A binder for this site on the DNA-binding protein APG10_01726 faces a mixed chemical problem: it must cover a nonpolar patch on the target's helices while accommodating the glutamines and charged side chains around it. The structures and binding outcomes here are all computed, with no affinity measurements behind them.

Target sequence: MPDDVEAIRKKKLEELQNQALSEEQARQQKIEFELQKQQIMRALLTPEARERLTRVKMARKEQGEQIELLLIQLYQAGKITKQVDDAMLKQILERALLSNKKEFKIRRI

Starting minibinder, 69 residues: SMSLEELIELMERKLRALGVPPKLFTEIVYKVAREYGEDEAKEFARFLIAALDYFEEEDKKKKKGKNNQ

This is the structural model for those sequences.
């Protein structure tokens, strides 16, 4: 097998090149975070709630990701102690959509 | 209506009240403002504020009853 010291040296050299390569490191951290987030969301949401959130993300990616982050953060803060079911998620989304509908009335003409 | 800065301040206050660090959400709102404009960023903030209101109301129900607002 090749010596693992050479792989470590390549990693070290990449870190020493400059701060401009930190973008690739940040991308790798983002990929790992997305995988962990998906695992947490599968435990936090019922299958039906997860499917609803997926549909929200398909229609509006940023809002769907914002809800995901919020749910994770509230779980970590101890504000969510039971699995989020579809009815609960639907109530949250309906409240948020009603708030934006009042601001969107002119746009829908 | 509220400015983007006012919405962000309200959003941050509600996040902290629920024990959620606001930094990541604030960064997302500013990113949306840069990429999509201020109107989109306000929508983002209002959406989150409304979701936070849901959890604030649920938290109050558990503590003291629901009509102590």
């Amino acid at each position: 097998m090749p010596d693992d010291v050479e792989a470590i040296r390549k990693k070290k050299l990449e870190e020493l090149q400059n701060q401009a390569l930190s973008e690739e490191q940040a991308r790798q951290q983002k990929i790992e975070f997305e995988l962990q987030k998906q695992q947490i969301m599968r435990a936090l949401l019922t299958p039906e709630a997860r499917e609803r959130l997926t549909r929200v993300k398909m229609a509006r990616k940023e809002q769907g990701e914002q809800i995901e982050l919020l749910l994770i953060q509230l779980y970590q803060a101890g504000k969510i102690t039971k699995q989020v079911d579809d009815a609960m998620l639907k109530q949250i989304l309906e409240r948020a959509l009603l708030s934006n509908k009042k601001e969107f009335k002119i746009r829908r003409i | 209506s509220m400015s983007l800065e006012e919405l962000i301040e309200l959003m941050e206050r509600k996040l902290r009240a629920l024990g959620v660090p606001p930094k990541l959400f604030t960064e997302i709102v500013y990113k949306v403002a840069r990429e999509y404009g201020e109107d989109e960023a306000k929508e983002f903030a209002r959406f989150l504020i409304a979701a936070l209101d849901y959890f604030e109301e649920e938290d109050k129900k558990k503590k003291k009853g629901k009509n102590n607002q």

The binder's third helix initially lies along the site, with F44 against target E62, Q63 and Q66, F47 against target I67 and L93, and F55 among target L71, L74, I80, M88 and I92. Its other helices and a loop add contacts alongside. Every substitution is in the binder, and each trial is compared with the reference, the best design up to that point.

## Trial 1: F44V

F44V, in the third helix, is expected to help and becomes the reference. Phenylalanine rests against target E62, Q63 and Q66, whereas valine reaches only Q66, which binder F25 and L48 stop touching. Lost contacts do not readily explain a gain, but a large ring may be awkward among polar groups that prefer to stay hydrated.

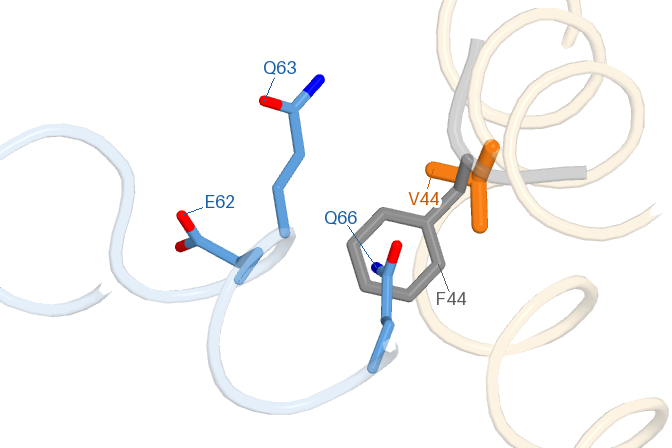
F44V is shown with the old side chain in gray, the new one in orange, and target E62, Q63 and Q66 in blue. Each close-up shows one of several predicted models, with close polar atoms joined by dashes; the text follows the consensus of the predictions, so the two can differ.

## Trial 2: L18N

With L18N in the first helix, predicted binding is about the same, so the reference stays. Leucine lies against target L74 and K79, while the polar asparagine only grazes them and A77. Binder I28 and L48 gain contact with target Q66, which may offset the loss.

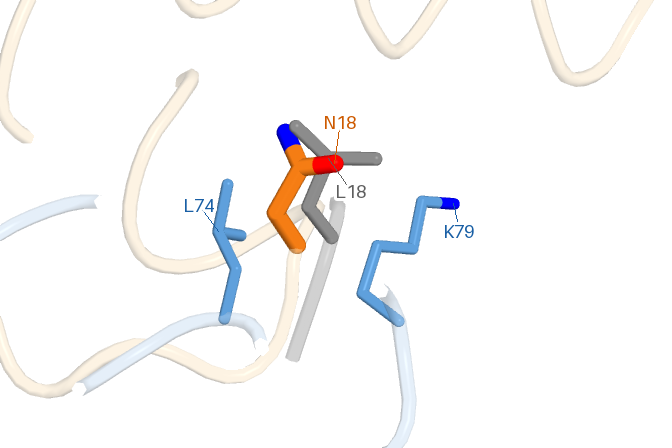
L18N is shown beside target L74 and K79.

## Trial 3: F55G

Predicted affinity falls sharply with F55G, and the substitution is dropped. The phenylalanine fills the nonpolar pocket of target L71, L74, I80, M88 and I92. With glycine, the binder cannot be placed reliably on the target. Removing the side chain probably empties the pocket and may also loosen the third helix.

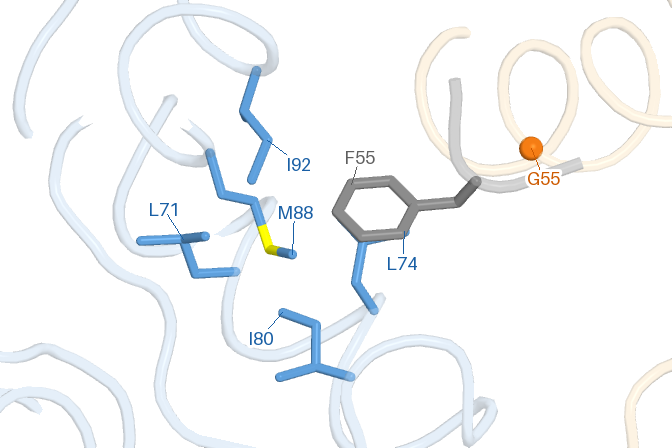
F55G is shown among target L71, L74, I80, M88 and I92.

## Trial 4: L4M, V44F and E57V

Together, L4M, V44F and E57V have a negative predicted effect and are not kept. Position 4, in the first helix, has no stable target contact either way. The restored F44 touches target E62 as well as Q66, and V57 cannot form the glutamate's salt bridge to target R95. Trial 1 makes V44F a likely contributor, but the shares of the other substitutions are unknown.

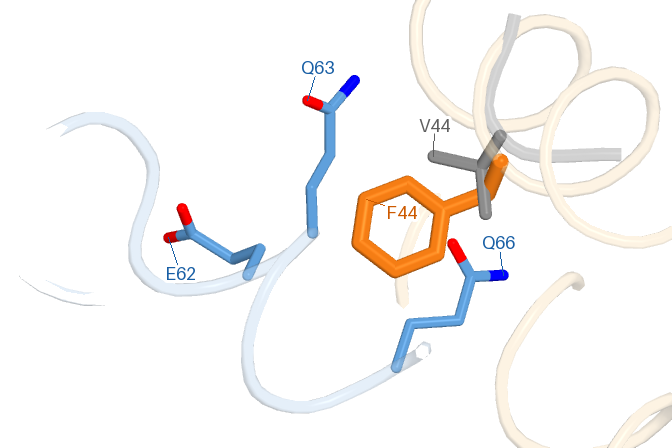
V44F is shown with target E62, Q63 and Q66.

## Trial 5: G19Y, V20M and F55Y

The combination of G19Y, V20M and F55Y is expected to hurt greatly, so the reference stands. Beforehand, the binder's loop brushes target A77 through G19 and meets Q73 and L74 through V20, while F55 occupies its pocket. The variant has no dependable bound arrangement. Crowding the loop or burying a hydroxyl in the pocket could be responsible, but these effects cannot be separated.

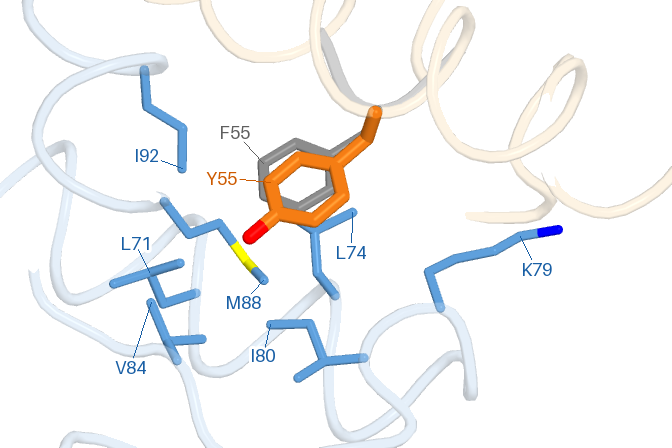
F55Y is shown with target residues including L71, L74, I80, M88 and I92.

## Trial 6: L24I, I28K and K62R

With L24I, I28K and K62R, predicted binding is improved, and all three enter the reference. In the second helix, I24 keeps leucine's contact with target L69. Where I28 only skims target Q66 and L69, K28 lies against Q66 and forms a salt bridge with E65. Position 62, in the third helix, remains marginal beside target K79. Elsewhere, binder V32 and L48 gain contacts with target E62 and Q66 respectively, and binder L18 loses target K79. No single substitution can take the credit.

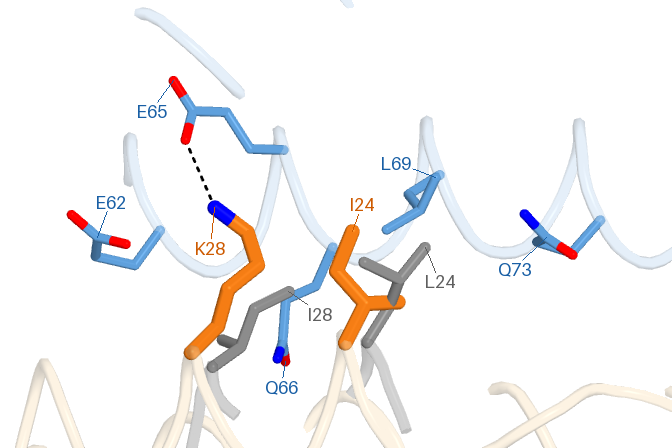
I28K and L24I are shown with target E62, E65, Q66, L69 and Q73.

## Trial 7: K28E

The charge reversal K28E leaves predicted binding essentially unchanged, and K28 stays. Glutamate still touches target Q66, but it loses the bridge to E65 and sits near the like charge of E62. Binder V44 also loses target Q66. Such tolerance suggests that the salt bridge contributes little, as is common for ion pairs exposed to water.

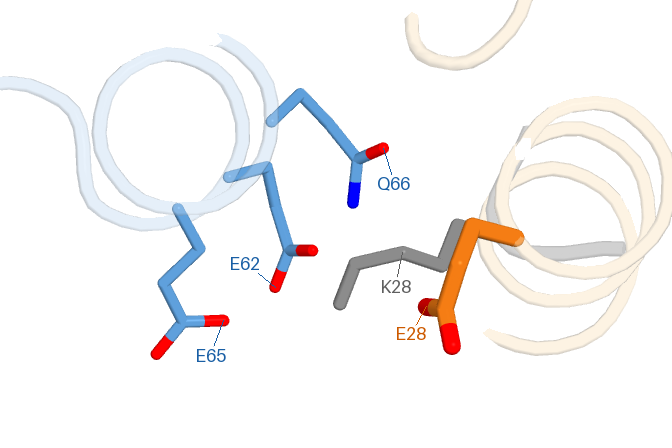
K28E is shown near target E62, E65 and Q66.

## Trial 8: F47R

F47R, in the third helix, has a roughly neutral predicted effect and is not adopted. The ring contacts target Q63, I67 and A96; arginine trades I67 for L97 and hydrogen-bonds to Q66. The binder's K28 salt bridge disappears, along with packing by its V32 and A50. Arginine's long carbon chain and polar tip may compensate for these losses.

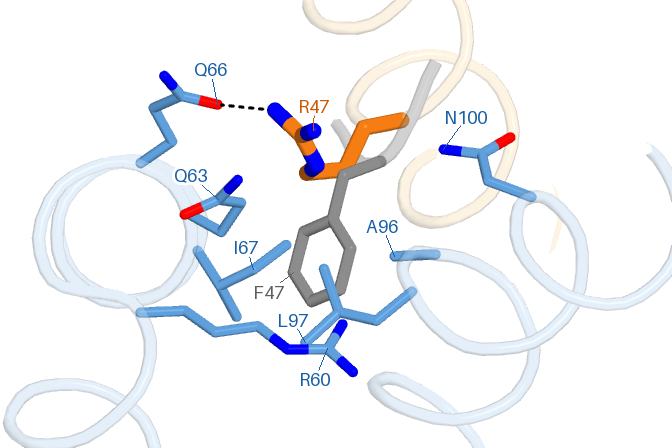
F47R is shown with target residues including Q63, Q66, I67, A96 and L97.

## Trial 9: F47H, L52Y and E57M

When F47H, L52Y and E57M are combined in the third helix, predicted binding is greatly reduced, and none is retained. In the reference, F47 meets target Q63, I67 and A96, L52 covers target L70, and E57 pairs with target R95. The variant's placement is too uncertain to assign contacts. More polar rings on a nonpolar surface and a lost ion pair are possible causes, but no substitution is isolated.

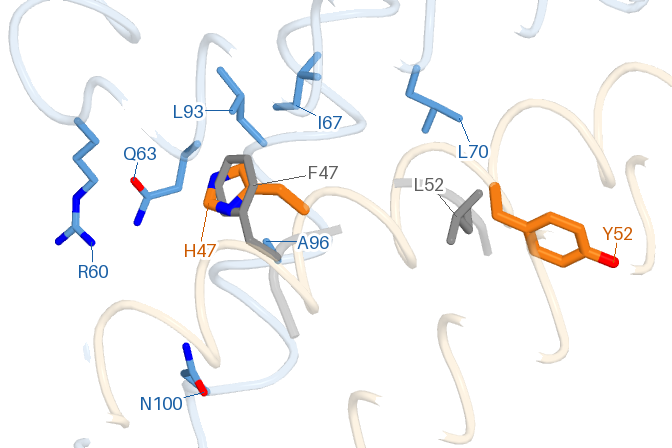
F47H and L52Y are shown with target residues including Q63, I67, L70, L93 and A96.

## Trial 10: A50G

Predicted affinity rises with A50G, which joins the reference. Alanine in the third helix presses against target R95 and A96, while glycine only brushes these and S99. The contacts do not explain the gain, and glycine usually destabilizes helices. Perhaps removing the methyl group relieves a tight fit.

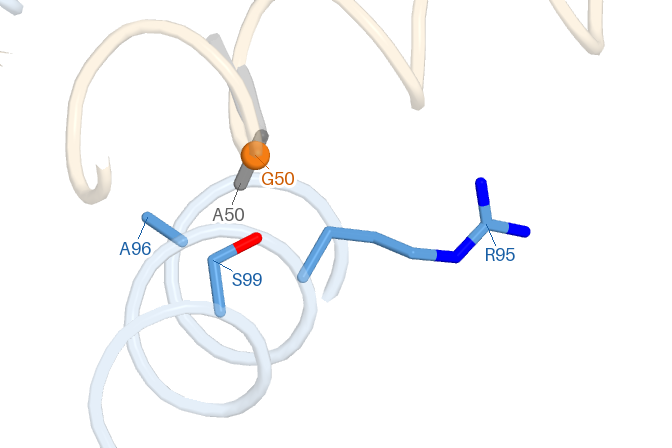
A50G is shown opposite target R95, A96 and S99.

## Trial 11: L15M

L15M, in the first helix, makes no clear difference to predicted binding, so L15 remains. Both nonpolar side chains scarcely reach target L70. Binder L18, V20 and F25 gain packing, while K28 loses its salt bridge and V44 its contact with target Q66. These shifts may cancel or simply matter little.

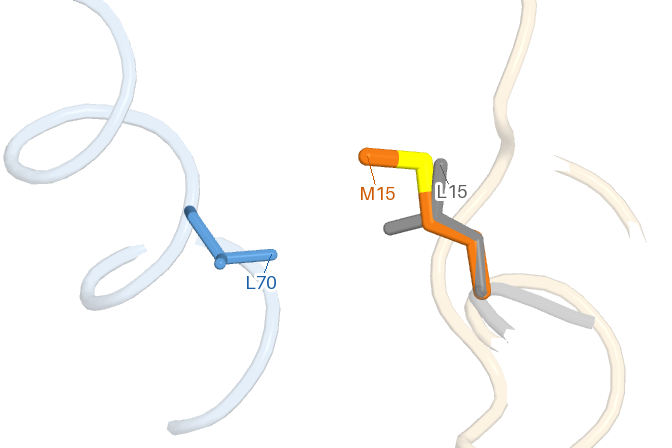
L15M is shown near target L70.

## Trial 12: Y54F

Y54F is expected neither to help nor to hurt, and the reference keeps tyrosine. From the third helix, either ring lies against target M88, Q91, I92 and R95, but phenylalanine lacks the hydrogen bond to Q91. The hydroxyl therefore appears dispensable, perhaps because water can replace it.

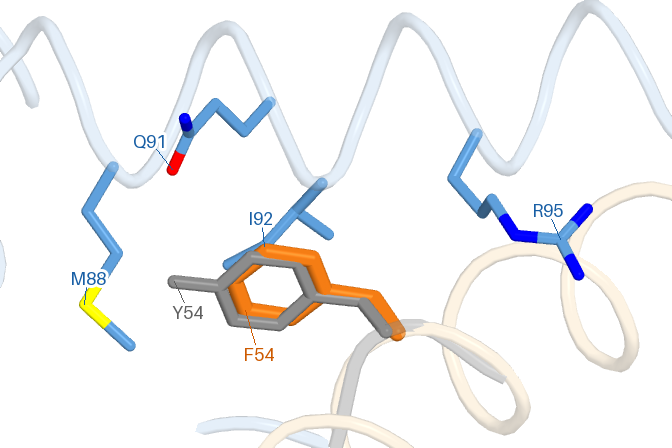
Y54F is shown against target M88, Q91, I92 and R95.

## Trial 13: F55W

With F55W, predicted affinity holds about level, and F55 stays. Tryptophan preserves the pocket contacts and also reaches target L70. The pocket seems to accept a larger aromatic group, although phenylalanine may already fill it adequately.

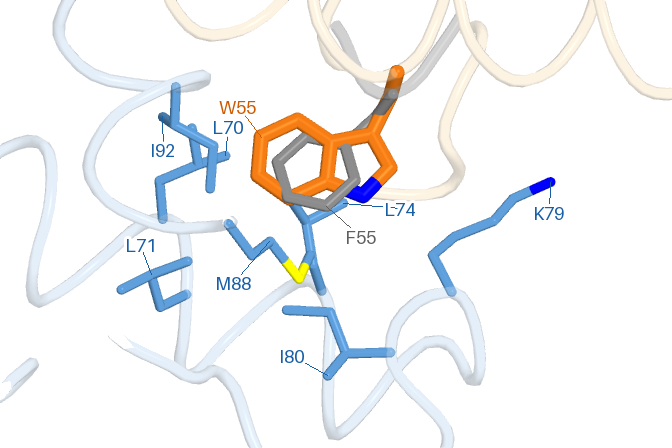
F55W is shown among target L70, L71, L74, K79, I80, M88 and I92.

## Trial 14: F25N

The predicted effect of F25N, in the second helix, is about neutral, leaving the reference in place. Phenylalanine covers target L69, L70 and Q73. Asparagine instead hydrogen-bonds to Q66 and Q73, with a backbone hydrogen bond to Q66 as well. Binder K28 shifts from target E65 and Q66 to L69, and binder V44 loses target Q66. Polar bonding can apparently stand in for packing here.

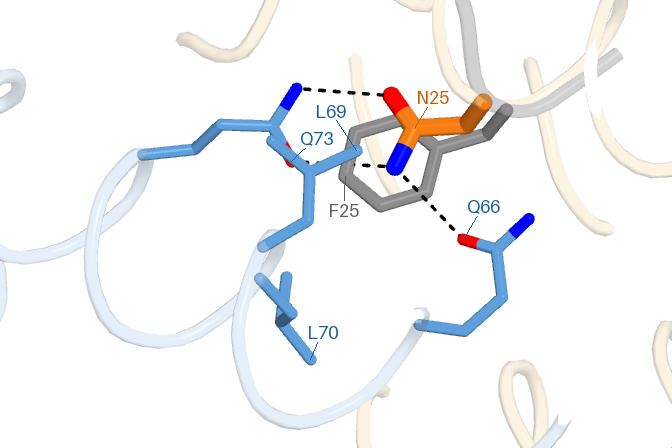
F25N is shown with target Q66, L69, L70 and Q73.

## Trial 15: L48N

Predicted binding is little changed by L48N, which is not carried forward. The third-helix leucine touches target Q66 and L70, while asparagine retains only Q66. The loss may be tolerable because binder F25 and L52 also cover target L70.

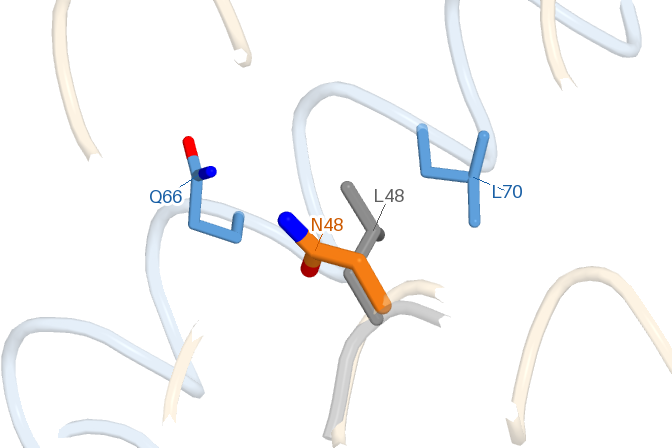
L48N is shown beside target Q66 and L70.

## Trial 16: R34E

R34E reverses a charge in the second helix with no appreciable predicted effect, so R34 stays. Neither side chain makes lasting contact with the target, which probably explains the indifference.

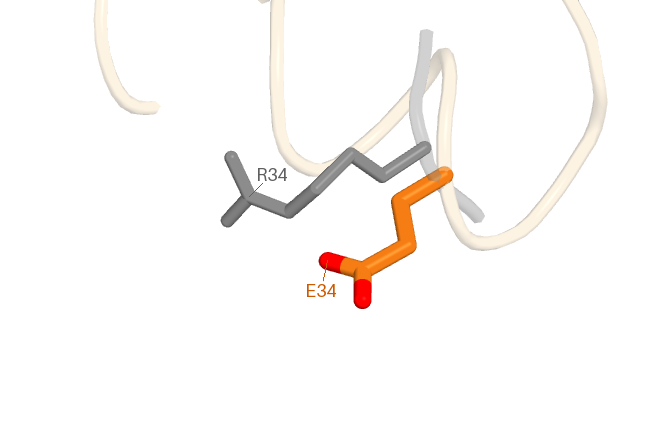
R34E is shown with no target residue close enough to draw.

## Trial 17: E40D

E40D leaves predicted affinity about where it is, and the reference is retained. This third-helix side chain shortens but keeps its charge, and neither version engages the target consistently.

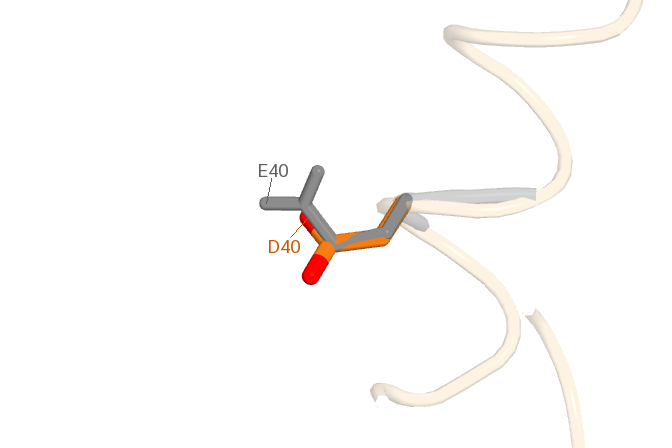
E40D is shown without target residues, since none lies near enough.

## What the target wants

The best design carries L24I, I28K, F44V, A50G and K62R, and its predicted binding is far better than that of the start.

Final sequence: SMSLEELIELMERKLRALGVPPKIFTEKVYKVAREYGEDEAKEVARFLIGALDYFEEEDKKRKKGKNNQ

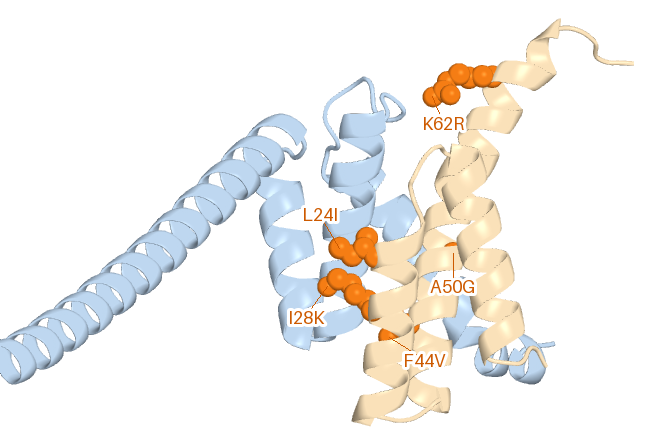
The final complex is shown with the target in pale blue, the binder in pale orange, and side chains that differ from the start as orange spheres.

The predictions favor an interface built on the binder's third helix. The clearest preference is for a large aromatic side chain at position 55, phenylalanine or tryptophan, in the pocket of target L71, L74, I80, M88 and I92. Beside it, a ring at 54 covers target M88 and I92 with or without a hydroxyl, while position 47 accepts phenylalanine or arginine. Smaller residues are favored elsewhere on this helix: valine over phenylalanine at 44, facing target Q63 and Q66, and glycine over alanine at 50, facing target R95 and A96.

Binder L18, V20, I24, F25, L48 and L52 cover the target's L69, L70 and L74, although positions 18, 25 and 48 each tolerate asparagine individually. Binder I24, K28 and R62 are favored as a set, with no clear need for a positive charge at 28.

The predictions argue against stripping the side chain from position 55 or returning phenylalanine to 44. They also disfavor G19Y with V20M and F55Y, and F47H with L52Y and E57M, though these warnings apply only to the combinations.